# Reshaping a minibinder against a phage VRR-NUC domain protein

The surface covered by the binder centred on hydrophobic side chains from the target's β-strands, bordered by one helix bearing aromatic residues and another rich in arginine. The target was a VRR-NUC domain containing protein from an uncultured Caudovirales phage, and its partner was an 87-residue minibinder.

Target sequence: MTNPPIKQSESHLQQQCVKWLQFQYSSLVWFHVPNGGQRNIREAVRFKREGVKAGVADIILLRPNKSKHGLLIELKTKSGKQSPDQKEFQKQTEFWNYQYSVCRNLDEFMKCVNDYVLNI

Starting binder sequence: GKKRHNLAVMPIGKFYLVLFSYPDGKENVALVIQADKGEEEEILKELREEAEDLPKEAREFLEKNLPKVERFIREGKKPPLVITKIN

Structure prediction before any mutation:
């Protein structure tokens, strides 16, 4: 098995994370949020007109733990940065008692979800 | 195994995030409903308008559970509402 460093797209990371989540936590309520939906004209117009950010997290796990209503995960490539919209979404969701995490690889994602779920 | 379809309503400050999860190959759907109008009837009106453009299965799931969703919004609760359908 060769292990050269390769650049991982967000789409590839997302597929890995969803596949793992389906295997490990198939019984939990989670959502993969469509984040490229600018082609939904009504959705796009509402975001712009009302100032609602397009920075909604990529994955939302709606199982409360000891302290939080749910876990919201933004997936980024190794060098990717949160947009201003994503930072504002993070601020709002954290204020309203959600956990928000940025994960940059499958290992981070798995650890994040496992730690969240075990905090009961 | 059986397939799980989920509907969730998440109050997040100024807005509600309404989510649909369809494991059978349907696209997941998210609606963002702005709550800054401050009145439950305006939020519900917007939800009904947005629902017209949902894929058929999501629209039907929402419509069958609309009384529950409306009650949740009117009560102003903070933890998300989650409704699961197993087929």

At the start, binder Asn6, Ala8, Leu19 and Ser21 gathered around target Phe31, while binder Met10, Pro80 and Val82 lay against target Leu62. Binder Glu46, Glu50 and Asp53 formed salt bridges to the target's Arg42 or Arg46. All structures and binding outcomes were estimated by computation, and none was measured.

## Round 1: Ala30 to Leu

When the binder took on Ala30 to Leu, its predicted engagement with the target was enhanced. On the binder's third strand, alanine had only grazed target Val33 and Pro34, whereas leucine reached target Val56, probably burying more hydrophobic surface. Binder Pro11 also gained a backbone hydrogen bond to target Tyr98, and binder Val32 traded target Phe47 for Lys53. The substitution was carried forward.

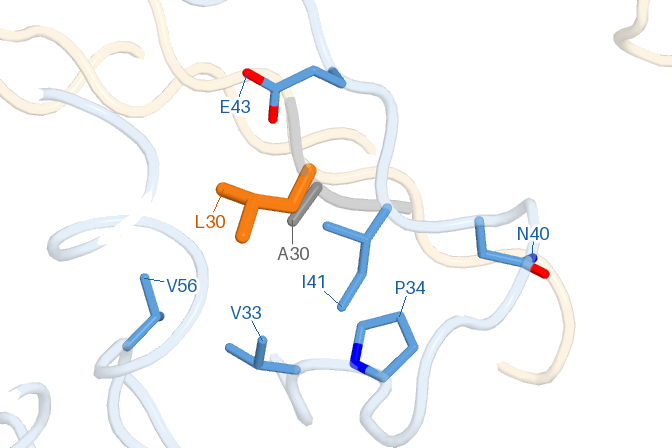
Ala30 to Leu near target Val33, Pro34 and Val56, with the old side chain gray, the new one orange and target residues blue. The close-ups each come from a single predicted structure, whose polar contacts are dashed; a bond that most other predictions lack is treated as absent in the text.

## Round 2: Ala8 to Met and Val32 to Ile

Together, Ala8 to Met and Val32 to Ile rendered the modelled binder far less sticky toward the target. Binder Ala8 had rested against target Phe31, and binder Val32 against target Arg49, Val52 and Lys53. The variant could not be placed reliably and was discarded. Methionine may have crowded the phenylalanine ring, but neither substitution was tested alone.

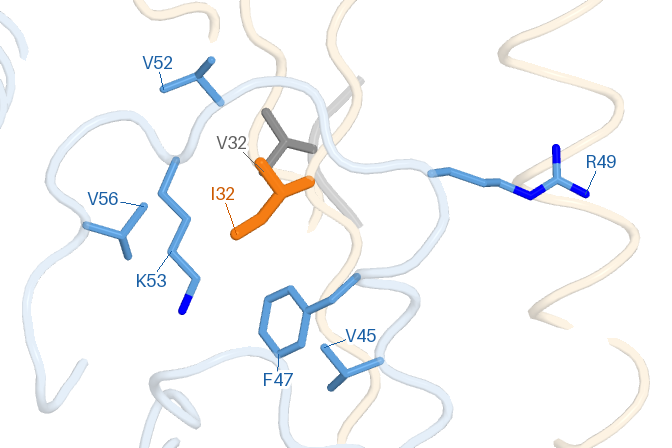
Val32 to Ile, with target Arg49, Val52 and Lys53.

## Round 3: Val29 to Gly

Once the binder acquired Val29 to Gly, the complex was predicted to be about as stable as before. This third-strand valine had only brushed target Arg42, and glycine made no lasting contact, so the side chain apparently contributed little. The substitution was not adopted in this round.

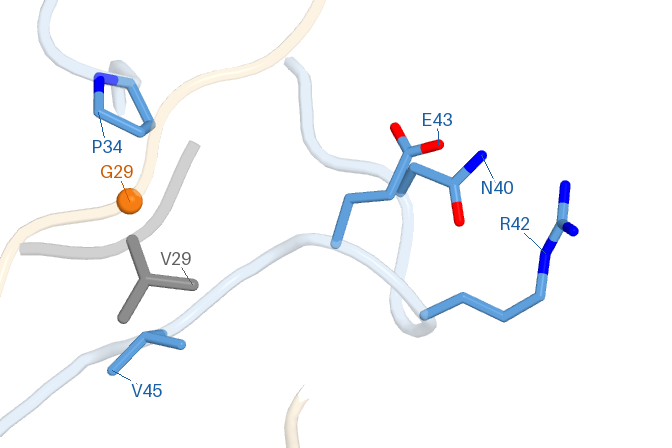
Binder Val29 to Gly, with target Asn40, Arg42 and Glu43.

## Round 4: Ala8 to Thr and Leu17 to Val

The variant with Ala8 to Thr and Leu17 to Val was computed to be a far worse binder than the best design so far. Binder Ala8 and Leu17 had touched target Phe31 and Phe89, respectively, and no dependable arrangement emerged after the change. Branched threonine might have been too bulky, or valine too short. Both were dropped.

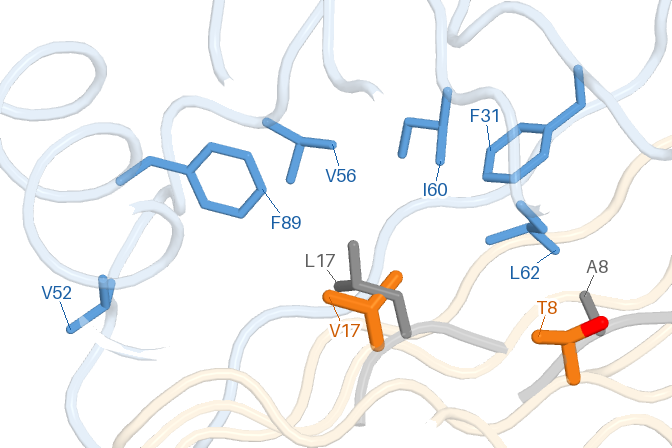
Ala8 to Thr and Leu17 to Val, with target Phe31, Ile60 and Phe89.

## Round 5: Leu17 to Ala and Glu27 to Lys

The variant with Leu17 to Ala and Glu27 to Lys showed poorer predicted binding. Alanine lost the leucine's contact with target Phe89, and the binder shifted, bringing its Val32 onto target Phe47 and its Lys78 onto target Trp96. Binder position 27 made no persistent contact with either side chain. Lost hydrophobic packing was a plausible cause, although the charge reversal could have contributed. Neither was kept.

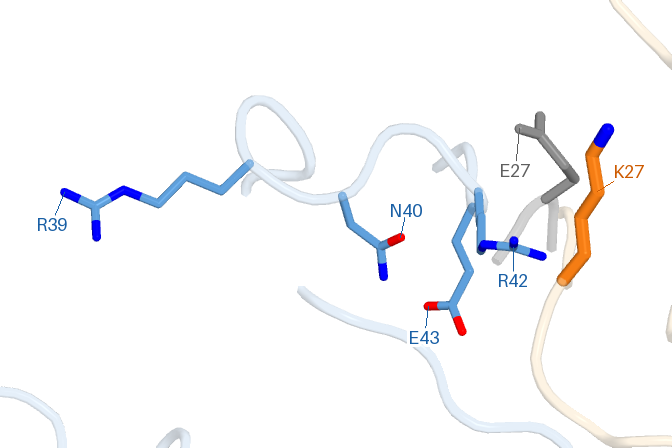
Glu27 to Lys, with target Arg39, Arg42 and Glu43.

## Round 6: Leu17 to His

When the binder took on Leu17 to His, its expected engagement was essentially preserved. Histidine still met target Phe89 from the binder's second strand, suggesting that a ring could stand in for leucine. Elsewhere, new packing against target Phe31, Val52 and Trp96 may have offset the loss of hydrogen bonds to target Tyr98 and His32 and of contact with Val56. Leucine stayed.

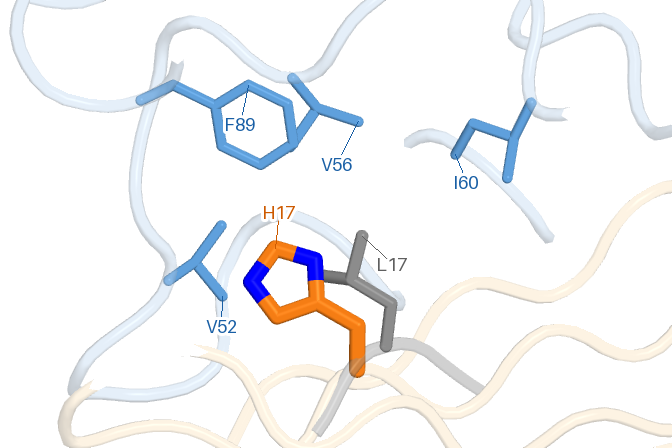
Leu17 to His, with target Val56, Ile60 and Phe89.

## Round 7: Leu19 to Pro and Lys78 to Arg

Leu19 to Pro with Lys78 to Arg left the binder much less sticky in the prediction. Binder Leu19 had covered target Phe31 and Ile60, while binder Lys78, in a loop, only skimmed target His69, Trp96 and Tyr98. The variant found no convincing placement and was rejected. Proline was the likelier cause, since it lacks the amide hydrogen used in strand pairing, but its effect was not isolated.

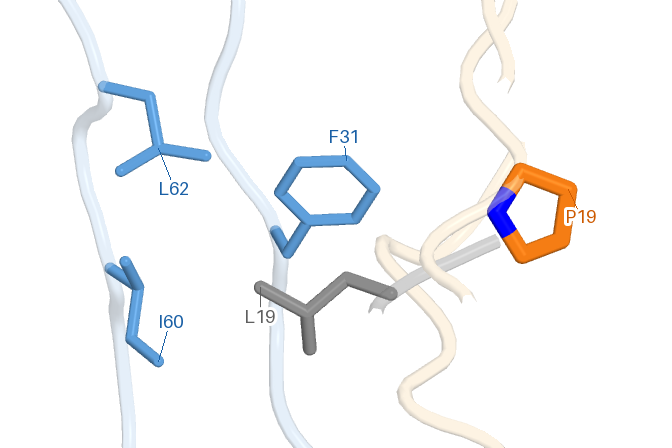
Leu19 to Pro laid onto the earlier design's pose, with target Phe31, Ile60 and Leu62.

## Round 8: Asn6 to Asp and Leu31 to Ile

With Asn6 to Asp and Leu31 to Ile, the modelled complex was about as stable as before. Aspartate, close to asparagine in shape, kept the binder's first strand against target Val29 and Phe31. Binder Leu31 had made only glancing contact with target Ala44, so losing it probably cost little. The pair was not carried forward.

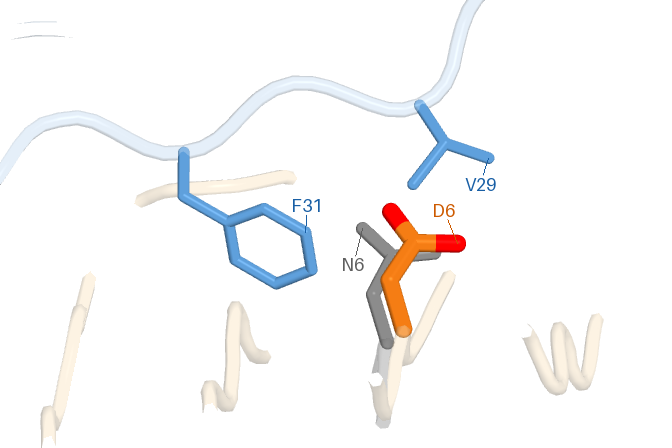
Asn6 to Asp, with target Val29 and Phe31.

## Round 9: Leu19 to Ile and Glu42 to Lys

The variant with Leu19 to Ile and Glu42 to Lys was predicted to be a worse binder than the best design so far. Isoleucine retained target Phe31 but lost Ile60, perhaps because it branches closer to the backbone. Position 42, on the binder's helix, had no regular partner before or after, although a charge effect remained possible. New backbone hydrogen bonds from binder Asn28 to target Arg42 and Ala44 apparently did not compensate, and both substitutions were dropped.

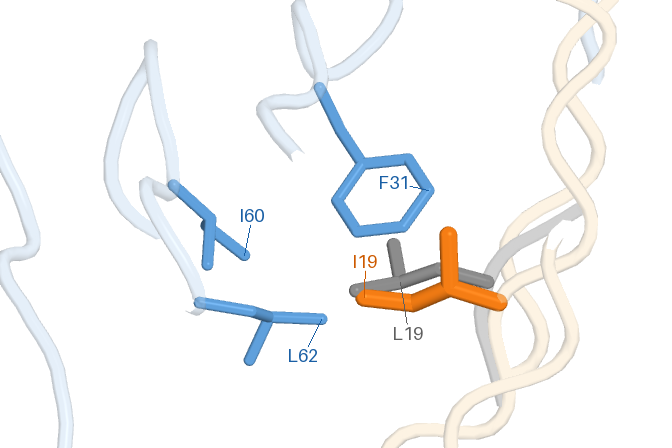
Leu19 to Ile, with target Phe31, Ile60 and Leu62.

## Round 10: Leu17 to Glu and Val32 to Ile

The variant with Leu17 to Glu and Val32 to Ile showed far poorer computed binding. Binder Leu17 had met target Phe89, and binder Val32 the stretch around target Val52, but the variant had no trustworthy position on the target. Burying a carboxylate beside phenylalanine is generally costly. However, Ile32 had also been present in round 2, so either substitution could have been responsible. Neither was retained.

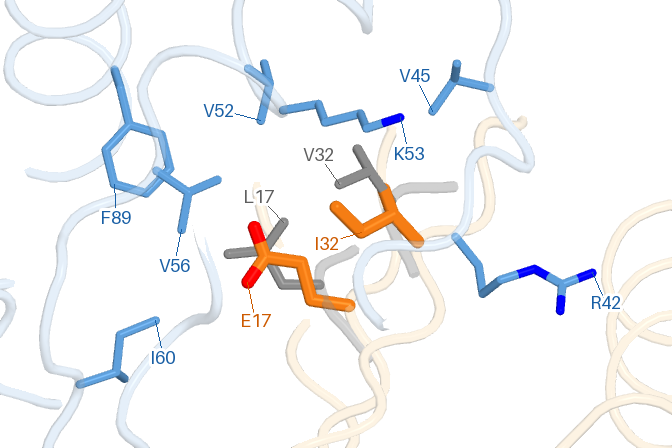
Leu17 to Glu and Val32 to Ile laid onto the earlier design's pose, with target Val52, Lys53 and Phe89.

## Round 11: Pro80 to Lys and Val82 to Leu

When the binder took on Pro80 to Lys and Val82 to Leu, its predicted engagement was severely impaired. Binder Pro80 had nestled against target Leu62, His69 and Tyr98, and binder Val82, on the fourth strand, against target Val29 and Leu62. No reliable complex emerged, and the pair was discarded. This patch may have needed compact side chains at one or both positions.

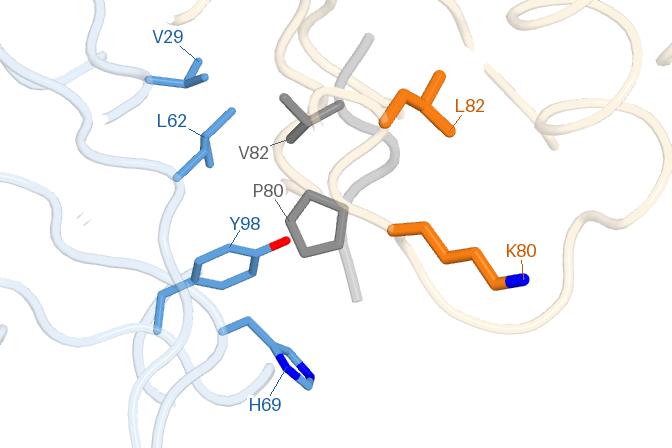
Pro80 to Lys and Val82 to Leu laid onto the earlier design's pose, with target Val29, Leu62, His69 and Tyr98.

## Round 12: Val29 to Gly and Asp36 to Ala

Val29 to Gly with Asp36 to Ala rendered the modelled binder stickier toward the target. Binder Val29 had scarcely reached target Arg42, and Asp36 and both replacements made no sustained contact. The binder shifted, its Phe15 replacing its Leu17 against target Phe89, while hydrogen bonds to target Tyr98 and His32 disappeared. Glycine alone had been neutral, pointing to Ala36 or the combination, but the contacts did not explain the gain. Both were carried forward.

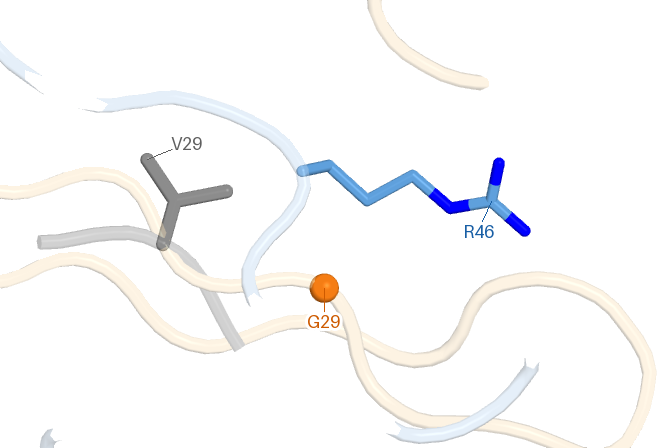
Val29 to Gly, with the old binder laid onto the new pose and target Arg46 drawn.

## Round 13: Gln34 to Lys and Glu46 to Ile

After the binder acquired Gln34 to Lys and Glu46 to Ile, the complex was expected to be about as stable as before. Lysine kept the glutamine's contact with target Val52 but lost its hydrogen bond to the backbone of target Lys53. Isoleucine exchanged a salt bridge with target Arg49 for packing against target Arg46. New contacts with target Gln92 may have balanced these polar losses. The pair was set aside.

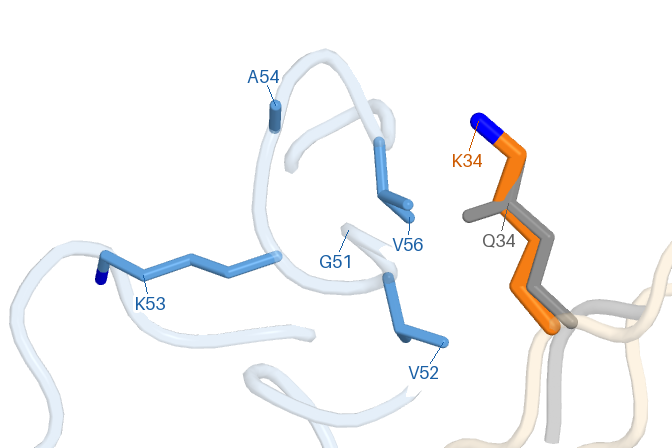
Gln34 to Lys, with target Val52 and Lys53.

## Round 14: Leu31 to His and Val32 to Leu

The variant with Leu31 to His and Val32 to Leu was modelled as a far worse binder than the best design so far. Binder position 31 lacked a consistent partner either way, and position 32 lost its faint contact with target Val33 and Phe47. The binder moved, parting its Phe15 from target Phe89 and its Leu30 from target Val33. The harm therefore seemed indirect, and the pair was rejected.

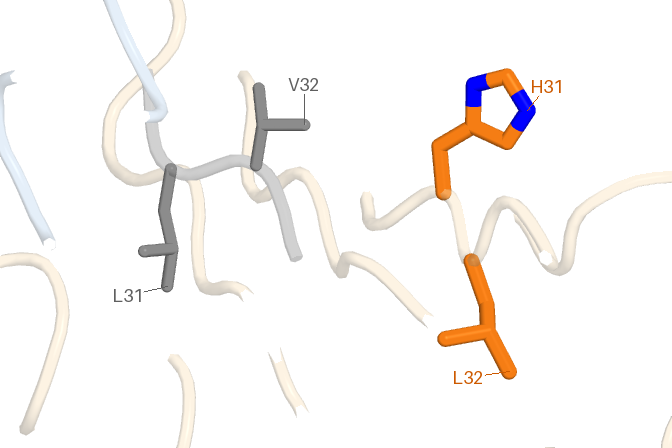
Leu31 to His and Val32 to Leu, with the old binder laid onto the new pose and no target residue near enough to draw.

## Round 15: Leu17 to Met

The Leu17 to Met variant showed essentially unchanged predicted binding. Leucine now lay against target Val56, and the longer methionine reached both Val56 and Phe89. As with histidine, a sizeable uncharged side chain seemed sufficient, and the extra reach brought no clear benefit. Leucine was retained.

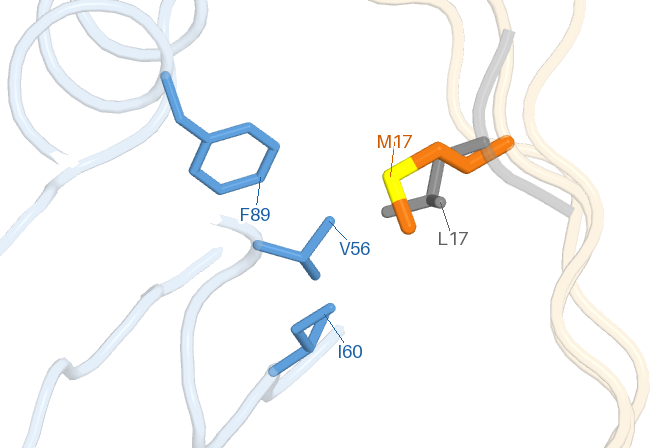
Leu17 to Met, with target Val56, Ile60 and Phe89.

## Round 16: Asn6 to Asp and Pro79 to Lys

When the binder took on Asn6 to Asp and Pro79 to Lys, its computed engagement was enhanced. Both positions kept their partners, target Val29 and Phe31 for the first and target His69 for the second. The binder shifted and regained the backbone hydrogen bond from its Pro11 to target Tyr98. Asp6 had belonged to a neutral pair in round 8, so replacing proline may have helped by loosening the loop, although neither substitution was isolated. Both were carried forward.

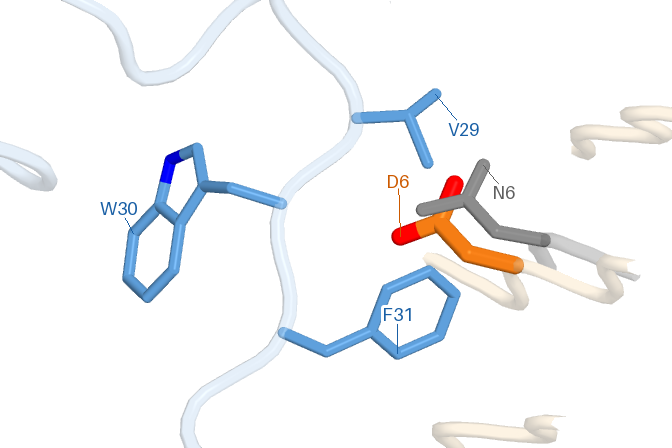
Asn6 to Asp, with target Val29, Trp30 and Phe31.

## Round 17: Val32 to Leu

Val32 to Leu left the binder no more or less sticky in the prediction. Valine had leaned on target Val52, whereas leucine, in a repositioned binder, formed a hydrogen bond between its backbone and that of target Arg42. This tolerance suggested that His31 or the pairing had caused the decline in round 14, though the parent design differed. Valine stayed.

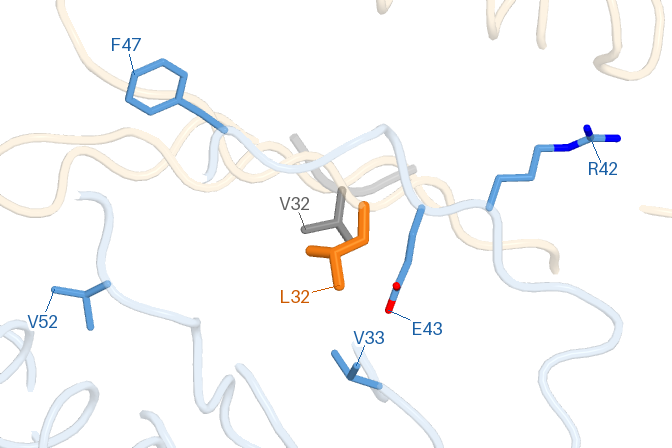
Val32 to Leu, with target Arg42, Phe47 and Val52.

## Round 18: Glu46 to Asp

With Glu46 to Asp, the predicted complex was about as stable as before. The binder's glutamate no longer had a steady partner, and the shorter aspartate touched target Lys48 while preserving the charge. New backbone hydrogen bonds from binder Leu30 and Val32 to target Ala44 and Arg46 brought no evident advantage. The substitution was not kept.

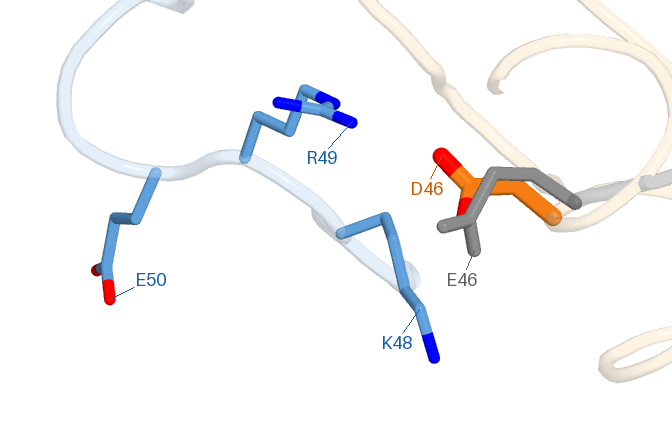
Binder Glu46 to Asp, with target Lys48, Arg49 and Glu50.

## The final design and what the target favored

The best design overall came from round 16 and was predicted to bind far better than the start, with a confidently modelled interface. It carried Asn6 to Asp, Val29 to Gly, Ala30 to Leu, Asp36 to Ala and Pro79 to Lys.

Final binder sequence: GKKRHDLAVMPIGKFYLVLFSYPDGKENGLLVIQAAKGEEEEILKELREEAEDLPKEAREFLEKNLPKVERFIREGKKKPLVITKIN

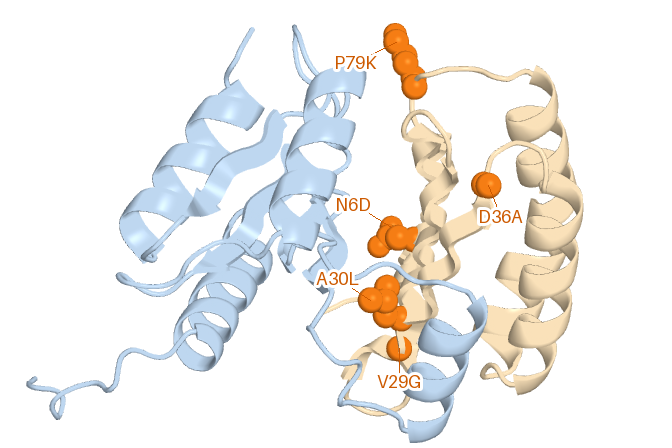
The whole final complex, with the target pale blue, the binder pale orange and side chains that differ from the start as orange spheres.

The predictions favored close coverage of the target's hydrophobic strands. Binder Asp6, a small Ala8, Leu19 and Ser21 surrounded target Phe31. Binder Met10 and Ile12, with the compact Pro80 and Val82, covered the region around target Leu62 and Tyr98. Binder position 17 suited a large uncharged side chain near target Phe89, and position 30 favored leucine over alanine, the only gain from a lone substitution. At the rim, binder Lys79 met target His69, and the acidic binder residues Glu50 and Asp53 paired with target Arg46 and Arg42, although those salt bridges were never tested by substitution.

The warnings all came from paired substitutions and were therefore less certain. In the binder, the predictions disfavored extra bulk at position 8, short or acidic side chains at 17, proline or isoleucine at 19, histidine at 31, isoleucine at 32, and longer side chains at 80 and 82 together.